# Changing a minibinder against a UspA domain-containing protein

This site posed a mixed chemical problem: a binder had to cover a largely nonpolar helical surface while accommodating the polar and positively charged loop residues beside it. The target was a UspA domain-containing protein, or possibly one domain of it, from the Closterium peracerosum-strigosum-littorale complex. All structures and binding verdicts here came from computation, not measurement.

Target: MEPFFSSDCREILIAVDNSEGSELAFNWALRNYCKRHDHVRLIHVVRNFNDAIGSLPKEAISCLEQQAMTSARAVVEKYMRRCAHADVDCDWRIACGDERDLICREVMRVCADVLIVGTRSLPPVKKALLGSVSEFCAHHSACPVIIVRPKETKPELLAAQ

Starting binder: SEEEEKELSEKAKKVLIEALEHVKEKLEKQGASPEKMEIVEILIEEAKKLVNDPIKFNIILQGMFDLAQ

Modelled complex:
């Protein structure tokens, strides 16, 4: 007897944060991509303080780490509530480290059928960094990647014709 | 308790501002663009306005890490 595969139930991994791009990607996925019996998994990455901040005292870093984790749970809870409202089966993980590495590792760990990522809408430095994450995932992810971008309809662009 | 959560949040706010000032100093020494300098000033001002707001704390923290890279 052939073993039953759960291939009828897709595992949809969505990388989330508080950016507008992440909200757009998440909402797009729920409205346009997810189907009945799909399982949504959320990943949020908290970056390491030692890499960014330099020589703060241990107590100060510990304080930031505690609040960063509280903040990370708030991000995930926001999206989990939206999944519950939409009657979408959902799970979550918060990881600490490098975004690019951890998102790609999570794809493999949960055997994701698709990875959905957004873009960040902050100034050029943020776009370049987020482009680096989405570009990395597109080249290194073990599954298909959907990059959800905002539609640009700024009046300045239209007027410049 | 609520008192303990409020105290941690206020302590974390002070440390976040200190960390942002450190990032600002590094950007100044590196000759960072006017755009980056404006962003770090905005993050500092928003951090000073924090009142036990984990979502806003997260946004400011992400911005700080992006500037420091």
């Amino acid at each position: 007897m052939e073993p039953f595969f759960s291939s009828d139930c897709r595992e949809i991994l969505i990388a989330v944060d508080n950016s507008e791009g992440s909200e757009l990607a998440f909402n797009w996925a729920l409205r346009n991509y997810c189907k009945r019996h799909d399982h949504v998994r959320l990943i949020h990455v908290v970056r390491n303080f030692n890499d960014a901040i330099g020589s703060l005292p241990k107590e100060a870093i510990s304080c930031l780490e505690q609040q960063a984790m509280t903040s990370a749970r708030a991000v995930v809870e926001k999206y989990m509530r939206r999944c519950a409202h939409a009657d979408v089966d959902c799970d979550w993980r918060i990881a600490c480290g490098d975004e690019r590495d951890l998102i790609c590792r999570e794809v493999m760990r949960v055997c994701a059928d698709v990875l959905i990522v957004g873009t960040r809408s902050l100034p050029p430095v943020k776009k370049a960094l987020l482009g680096s994450v989405s570009e990395f995932c597109a080249h290194h992810s073990a599954c298909p990647v959907i990059i959800v971008r905002p539609k640009e309809t700024k009046p300045e662009l239209l007027a410049a014709q | 308790s609520e008192e303990e959560e409020k105290e941690l949040s206020e302590k974390a706010k002070k440390v976040l501002i200190e960390a942002l000032e450190h990032v600002k100093e590094k950007l100044e020494k590196q000759g960072a663009s006017p755009e980056k300098m404006e962003i770090v000033e905005i993050l500092i001002e928003e951090a000073k306005k924090l009142v036990n707001d984990p979502i806003k704390f997260n946004i400011i923290l992400q911005g700080m890490f992006d500037l420091a890279q």

The 69-residue binder met the target through its first and third helices. Each design was built from, and compared with, the parent sequence, meaning the best one at that point. All changes were in the binder and came in pairs, so neither partner could be judged alone.

## K11W and D66E

Bearing K11W and D66E, the binder was predicted to bind much less strongly. In the parent, K11 on helix 1 only grazed target C63, while D66 on helix 3 formed salt bridges with target R47 and R120. The variant could not be placed reliably, leaving it unclear whether the bulky indole or the longer acid was responsible.

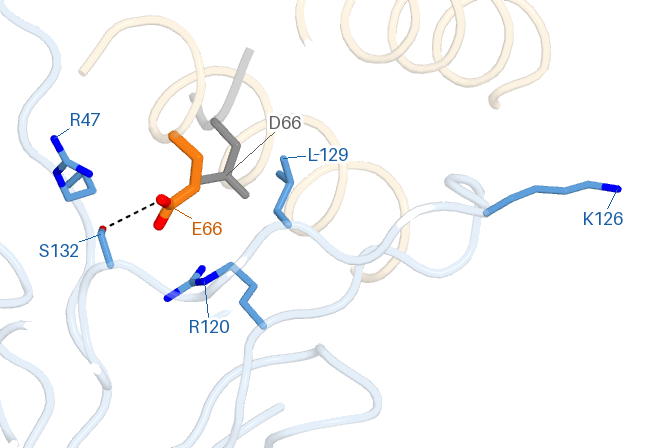
D66E near target R47, R120, K126 and L129, with the old side chain gray, the new one orange and target residues blue. The close-ups each come from a single predicted structure, whose polar contacts are dashed; the text goes by what most predictions agree on, which may be fewer bonds.

## V23H and Q62W

With V23H and Q62W, engagement was expected to be severely impaired. Binder V23 had brushed target A52, and Q62 had made a backbone hydrogen bond with target R47. No trustworthy complex emerged. Tryptophan may have been too large for that polar spot, though the histidine could also have contributed.

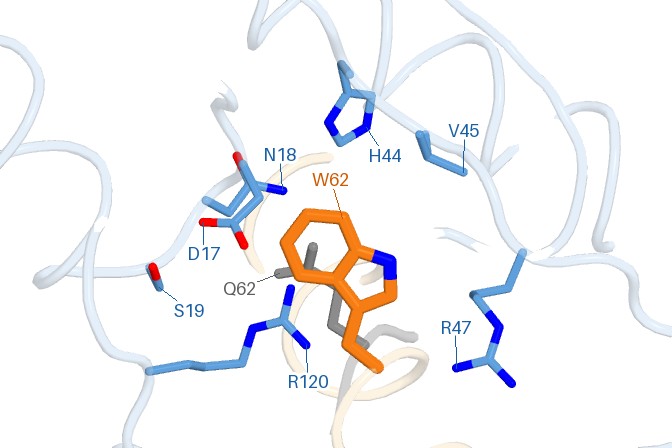
Q62W near target D17, N18, H44, R47 and R120.

## Q62D and F65I

Q62D with F65I was modelled as affinity-neutral. D62 gave up the hydrogen bond and only skimmed target R47 and R120. I65 kept target R47 and F49 but let go of N48 and A52. New hydrogen bonds from binder H22 and K26 to target S55 and A52, respectively, may have compensated.

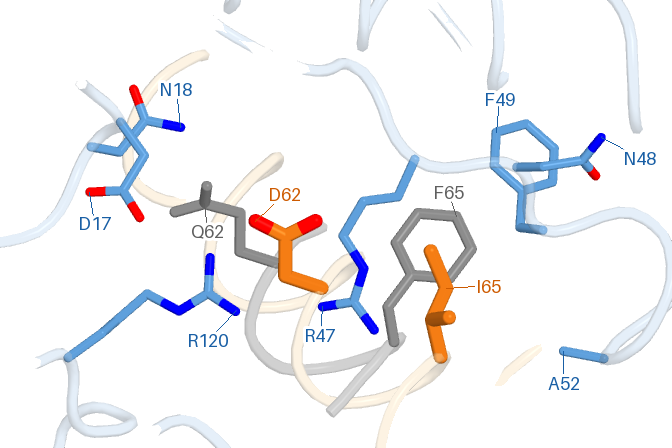
F65I and Q62D near target N18, R47, N48, F49, A52 and R120.

## E18Q and D66S

Relative to the parent sequence, E18Q and D66S were predicted to disfavor complex formation. Binder Q18 lost the contact with target L56. Short, uncharged S66 lost both salt bridges, and binder Q62's hydrogen bond disappeared too. Removing the acid between two arginines was a plausible cause.

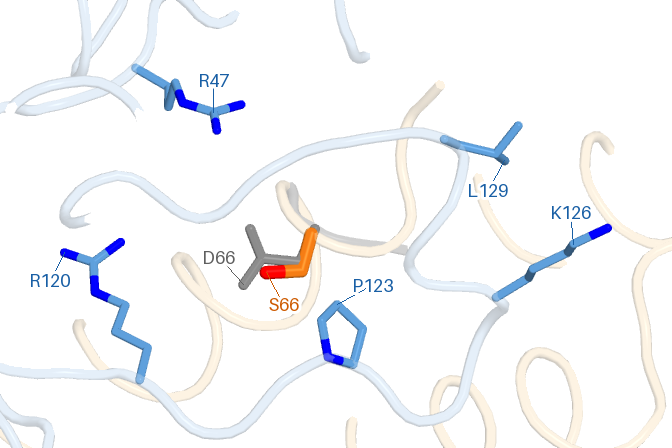
D66S near target R47, R120, K126 and L129.

## V15L and D66E

Predicted affinity went down with V15L and D66E. L15 kept target A60 and L64 and added C63. E66 retained the salt bridge to target R120 but not R47, and binder Q62 also lost its bond to R47. Charge alone seemed insufficient: glutamate's extra methylene may have misplaced the carboxylate.

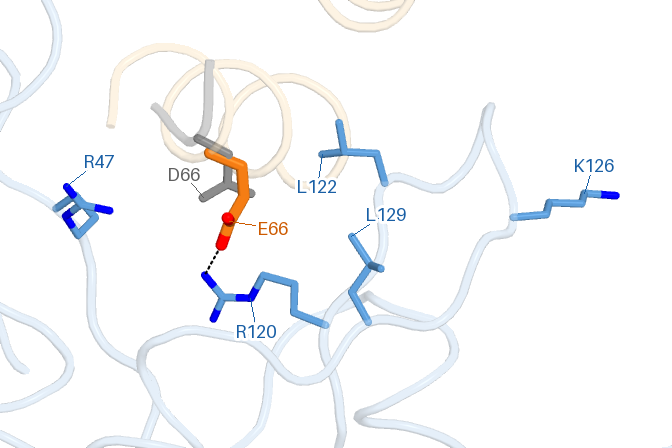
D66E near target R47, R120, L122 and K126.

## L8Y and E18M

Carrying L8Y and E18M, the binder was computed to bind less strongly. On helix 1, Y8 added hydrogen bonds to target Q66 and the C63 backbone, while M18 traded target L56 for a faint contact with A60. Binder I55 and N58 both left target V75, which may have outweighed the new bonds.

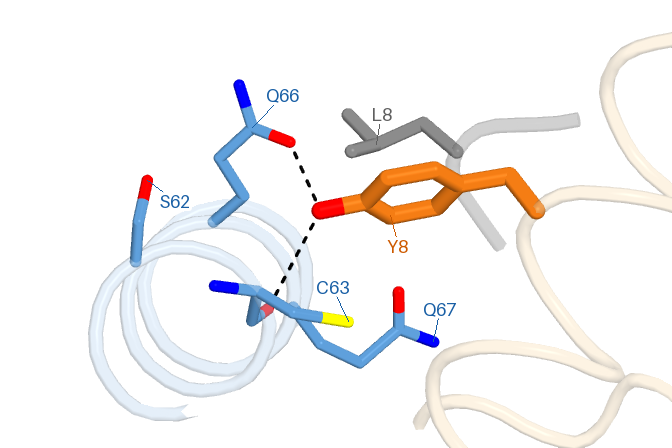
L8Y near target S62, C63, Q66 and Q67.

## I59T and Q62N

With I59T and Q62N, engagement was expected to be enhanced. On helix 3, I59 had merely rested against target N18, whereas T59 hydrogen-bonded to it. The shorter N62 kept the backbone hydrogen bond with target R47. Threonine, branched like isoleucine but bearing a hydroxyl, probably suited the neighboring amide better. This design became the parent sequence.

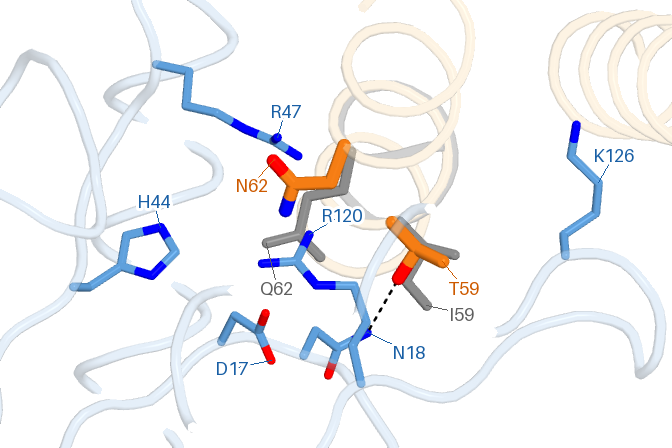
Q62N and I59T near target D17, N18, H44 and R47.

## I55Q and F57S

I55Q with F57S was modelled as strongly affinity-reducing. Binder I55 had covered target N18, A74 and V75, and F57 had lain against target Q67. The variant had no dependable binding geometry, perhaps because two hydrophobic supports at the start of helix 3 had turned polar together.

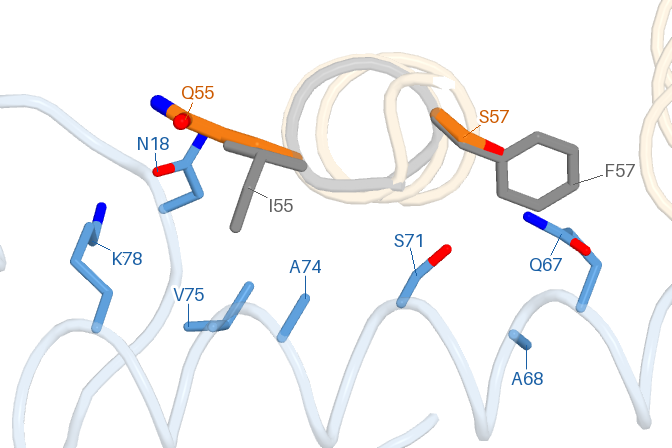
I55Q and F57S, laid onto the earlier design's pose, near target N18, Q67, S71, A74 and V75.

## K36R and F57D

K36R and F57D were predicted to disfavor complex formation heavily. On helix 2, R36 lost lysine's contacts with target K126 and L129, and D57 lost target Q67. The binder shifted, and its P54 gave up a backbone hydrogen bond to target S71. A small acid likely could not replace the ring's broad surface.

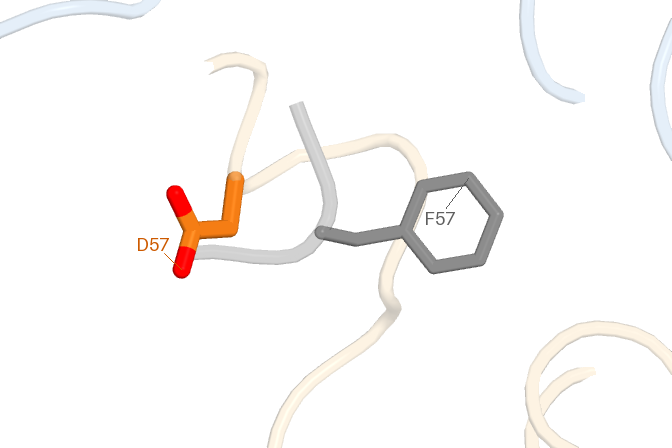
F57D, with the old binder laid onto the new pose and no target residue close enough to draw.

## E18Y and F57L

Predicted affinity fell sharply with E18Y and F57L. Binder Y18 met target P57 instead of L56. L57 still reached target Q67, but binder P54 came away from target S71 and A74. With serine and aspartate also faring poorly at 57, this suggested a need for the aromatic ring beyond simple hydrophobicity.

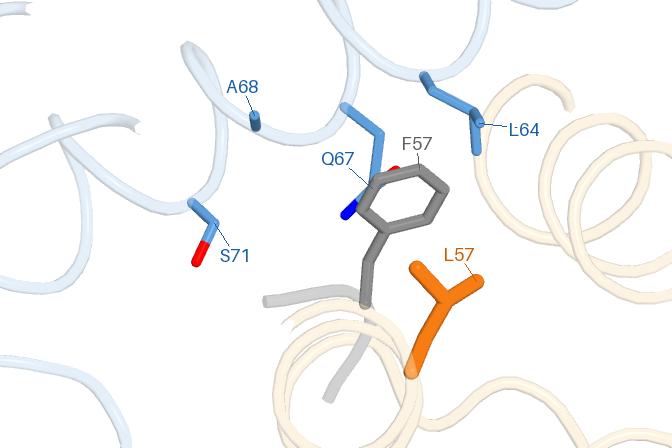
F57L near target L64, Q67, A68 and S71.

## A12N and I39L

Bearing A12N and I39L, the binder was predicted to bind far less strongly. N12 added target C63 and a hydrogen bond to Q67, while L39 on helix 2 moved from target K126 to L129. The binder repositioned, again separating its P54 from target S71 and A74. Asparagine may have needed more room than alanine's site allowed.

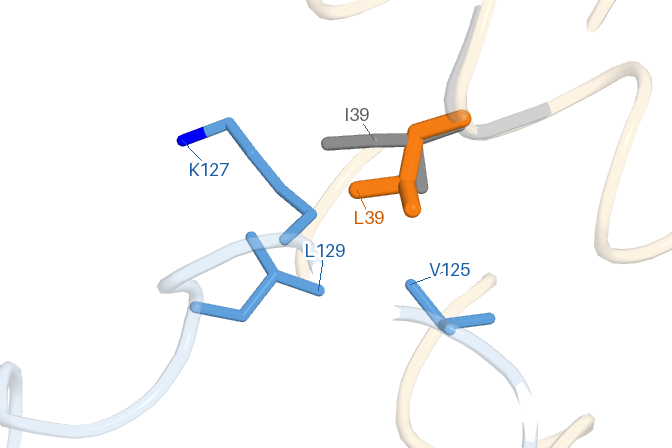
I39L, with the old binder laid onto the new pose, near target V125, K127 and L129.

## H22L and L61F

With H22L and L61F, engagement was expected to improve. Binder H22 had only skirted target I53 and L56, whereas L22 settled against G54 and L56, a plausible match for that nonpolar patch. F61 kept target A68 and exchanged F49 for L64. Binder L16 also reached target L64. Both changes passed into the parent sequence.

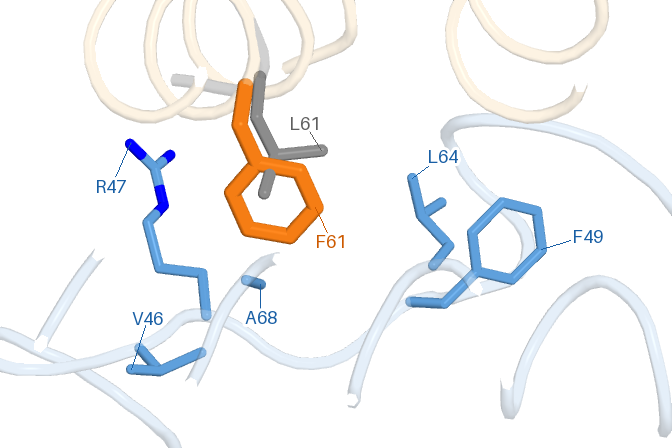
L61F near target R47, F49, L64 and A68.

## L8H and E41D

L8H with E41D was modelled as affinity-neutral. Binder L8 had by then only a light contact with target Q67, while H8 lay against C63, Q66 and Q67. Neither acid at 41 on helix 2 engaged the target consistently. As with tyrosine, extra contact at position 8 came without a predicted gain.

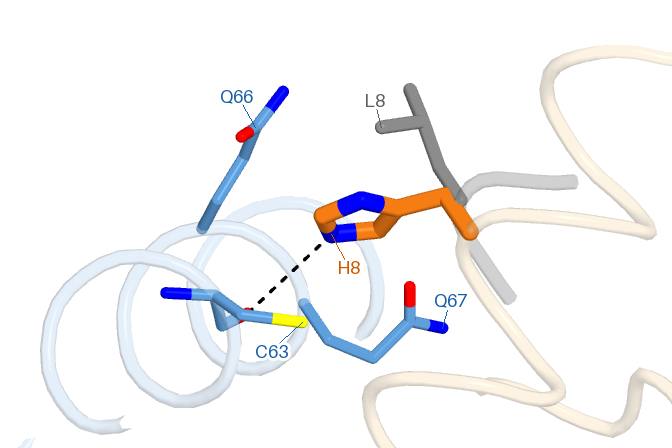
L8H near target C63, Q66 and Q67.

## I55L and F61L

Relative to the parent sequence, I55L and F61L were predicted to favor complex formation. L55 kept isoleucine's contacts with target N18, A74 and V75 and extended to K78, perhaps because leucine branches farther from the backbone. Restored L61 returned from target L64 to F49, and binder N62 gained another hydrogen bond to target R47. This became the parent sequence, suggesting that F61 had not been essential to the earlier gain.

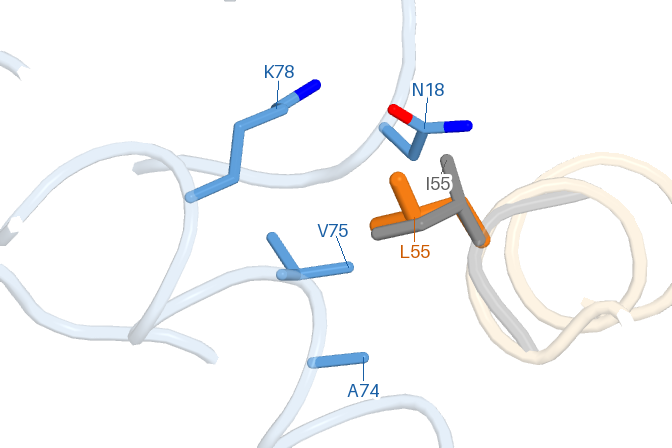
I55L near target N18, A74, V75 and K78.

## N58D and F65L

Predicted affinity stayed about level with N58D and F65L. Similar in shape to asparagine, D58 kept the hydrogen bonds to target H44 and the N18 backbone. L65 released target N48 but held R47 and F49, as isoleucine had, so the ring at 65 appeared dispensable.

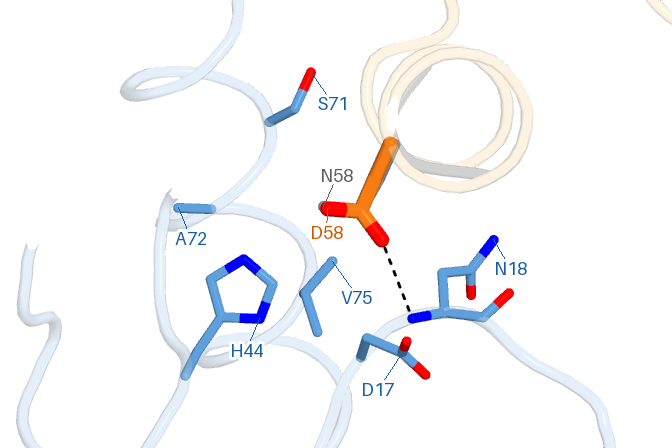
N58D near target D17, N18, H44 and V75.

## G63D and F65W

Carrying G63D and F65W, the binder was computed to bind with roughly unchanged strength. Like glycine, binder D63 stayed marginal, grazing target L122 and now P123. W65 kept target R47 and F49 and swapped N48 for N50 and I53. That position seemed to accept hydrophobic side chains of quite different sizes.

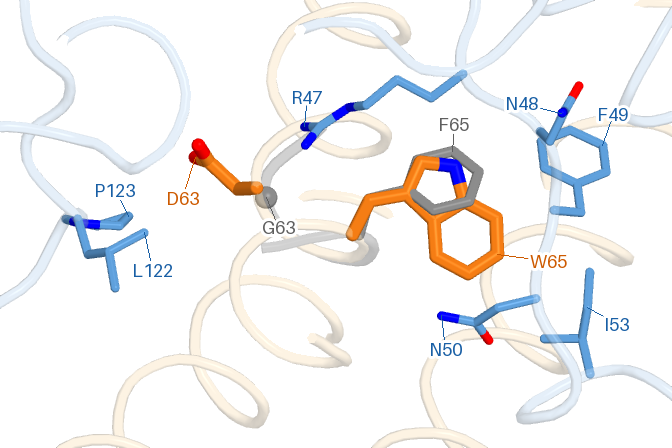
F65W and G63D near target R47, F49, N50, I53, L122 and P123.

## L55Y and D66E

With L55Y and D66E, engagement was expected to be greatly impaired. Y55 touched the same target residues as leucine, but binder N58 lost its hold on target N18. E66 again kept just one salt bridge, this time to target R47. Poor carboxylate placement, a displacing ring, or both could have accounted for the drop.

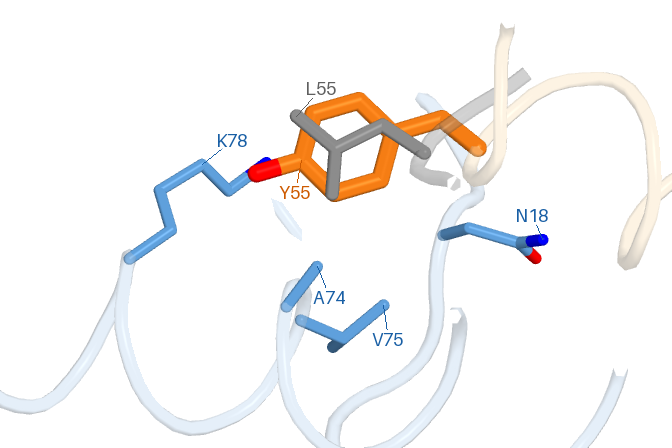
L55Y near target N18, A74, V75 and K78.

## E35L and L55T

E35L with L55T was modelled as strongly affinity-reducing. On helix 2, L35 reached target K126, where glutamate had made no lasting contact. T55 hydrogen-bonded to target N18 and kept A74 and V75 but lost K78, while binder A19 left target I53. Threonine may have offered too little nonpolar surface, although these contacts did not fully explain so large a loss.

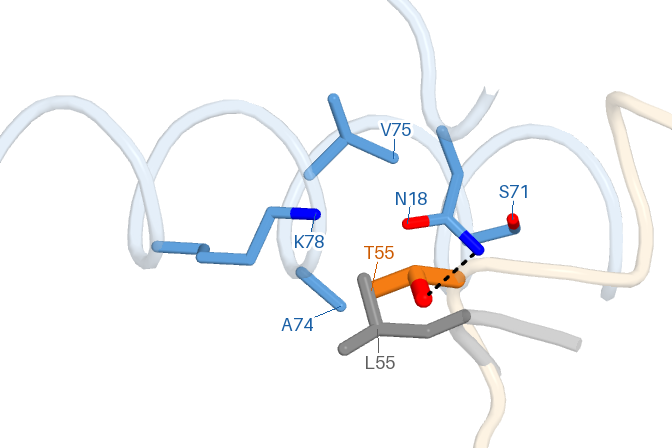
L55T near target N18, S71, A74, V75 and K78.

## The final design

The best design overall was the one made by I55L and F61L. It differed from the start by H22L, I55L, I59T and Q62N, and was predicted to bind far better, with a confidently modelled interface.

Final binder: SEEEEKELSEKAKKVLIEALELVKEKLEKQGASPEKMEIVEILIEEAKKLVNDPLKFNTILNGMFDLAQ

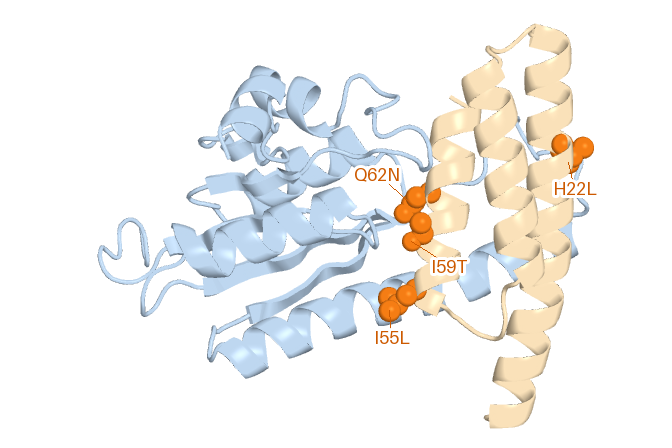
The whole final complex, with the target pale blue, the binder pale orange and side chains that differ from the start as orange spheres.

## What the target wanted

The predictions favored a binder anchored through helix 3. Its hydrophobic supports were P54 against target S71 and A74, an aliphatic residue at 55 (leucine in the best design) against target A74, V75 and K78, and phenylalanine at 57 against target Q67. Leucine or phenylalanine served at 61, and position 65 accepted various hydrophobic residues beside target R47 and F49.

Facing the target's loops, the models favored compact polar side chains: asparagine or aspartate at 58 for target H44 and N18, threonine at 59 for N18, asparagine at 62 for R47, and aspartate at 66 to bridge both R47 and R120. On helix 1, binder A12, V15, A19 and L22 supplied small or medium nonpolar surfaces, the last three covering target I53, L56, A60 and L64.

With the caveat that changes were always paired, the predictions argued against replacing binder F57 or D66, against polar or aromatic residues at 55, and against tryptophan at 62. They also disfavored designs that gained contacts on helix 1 while loosening the start of helix 3.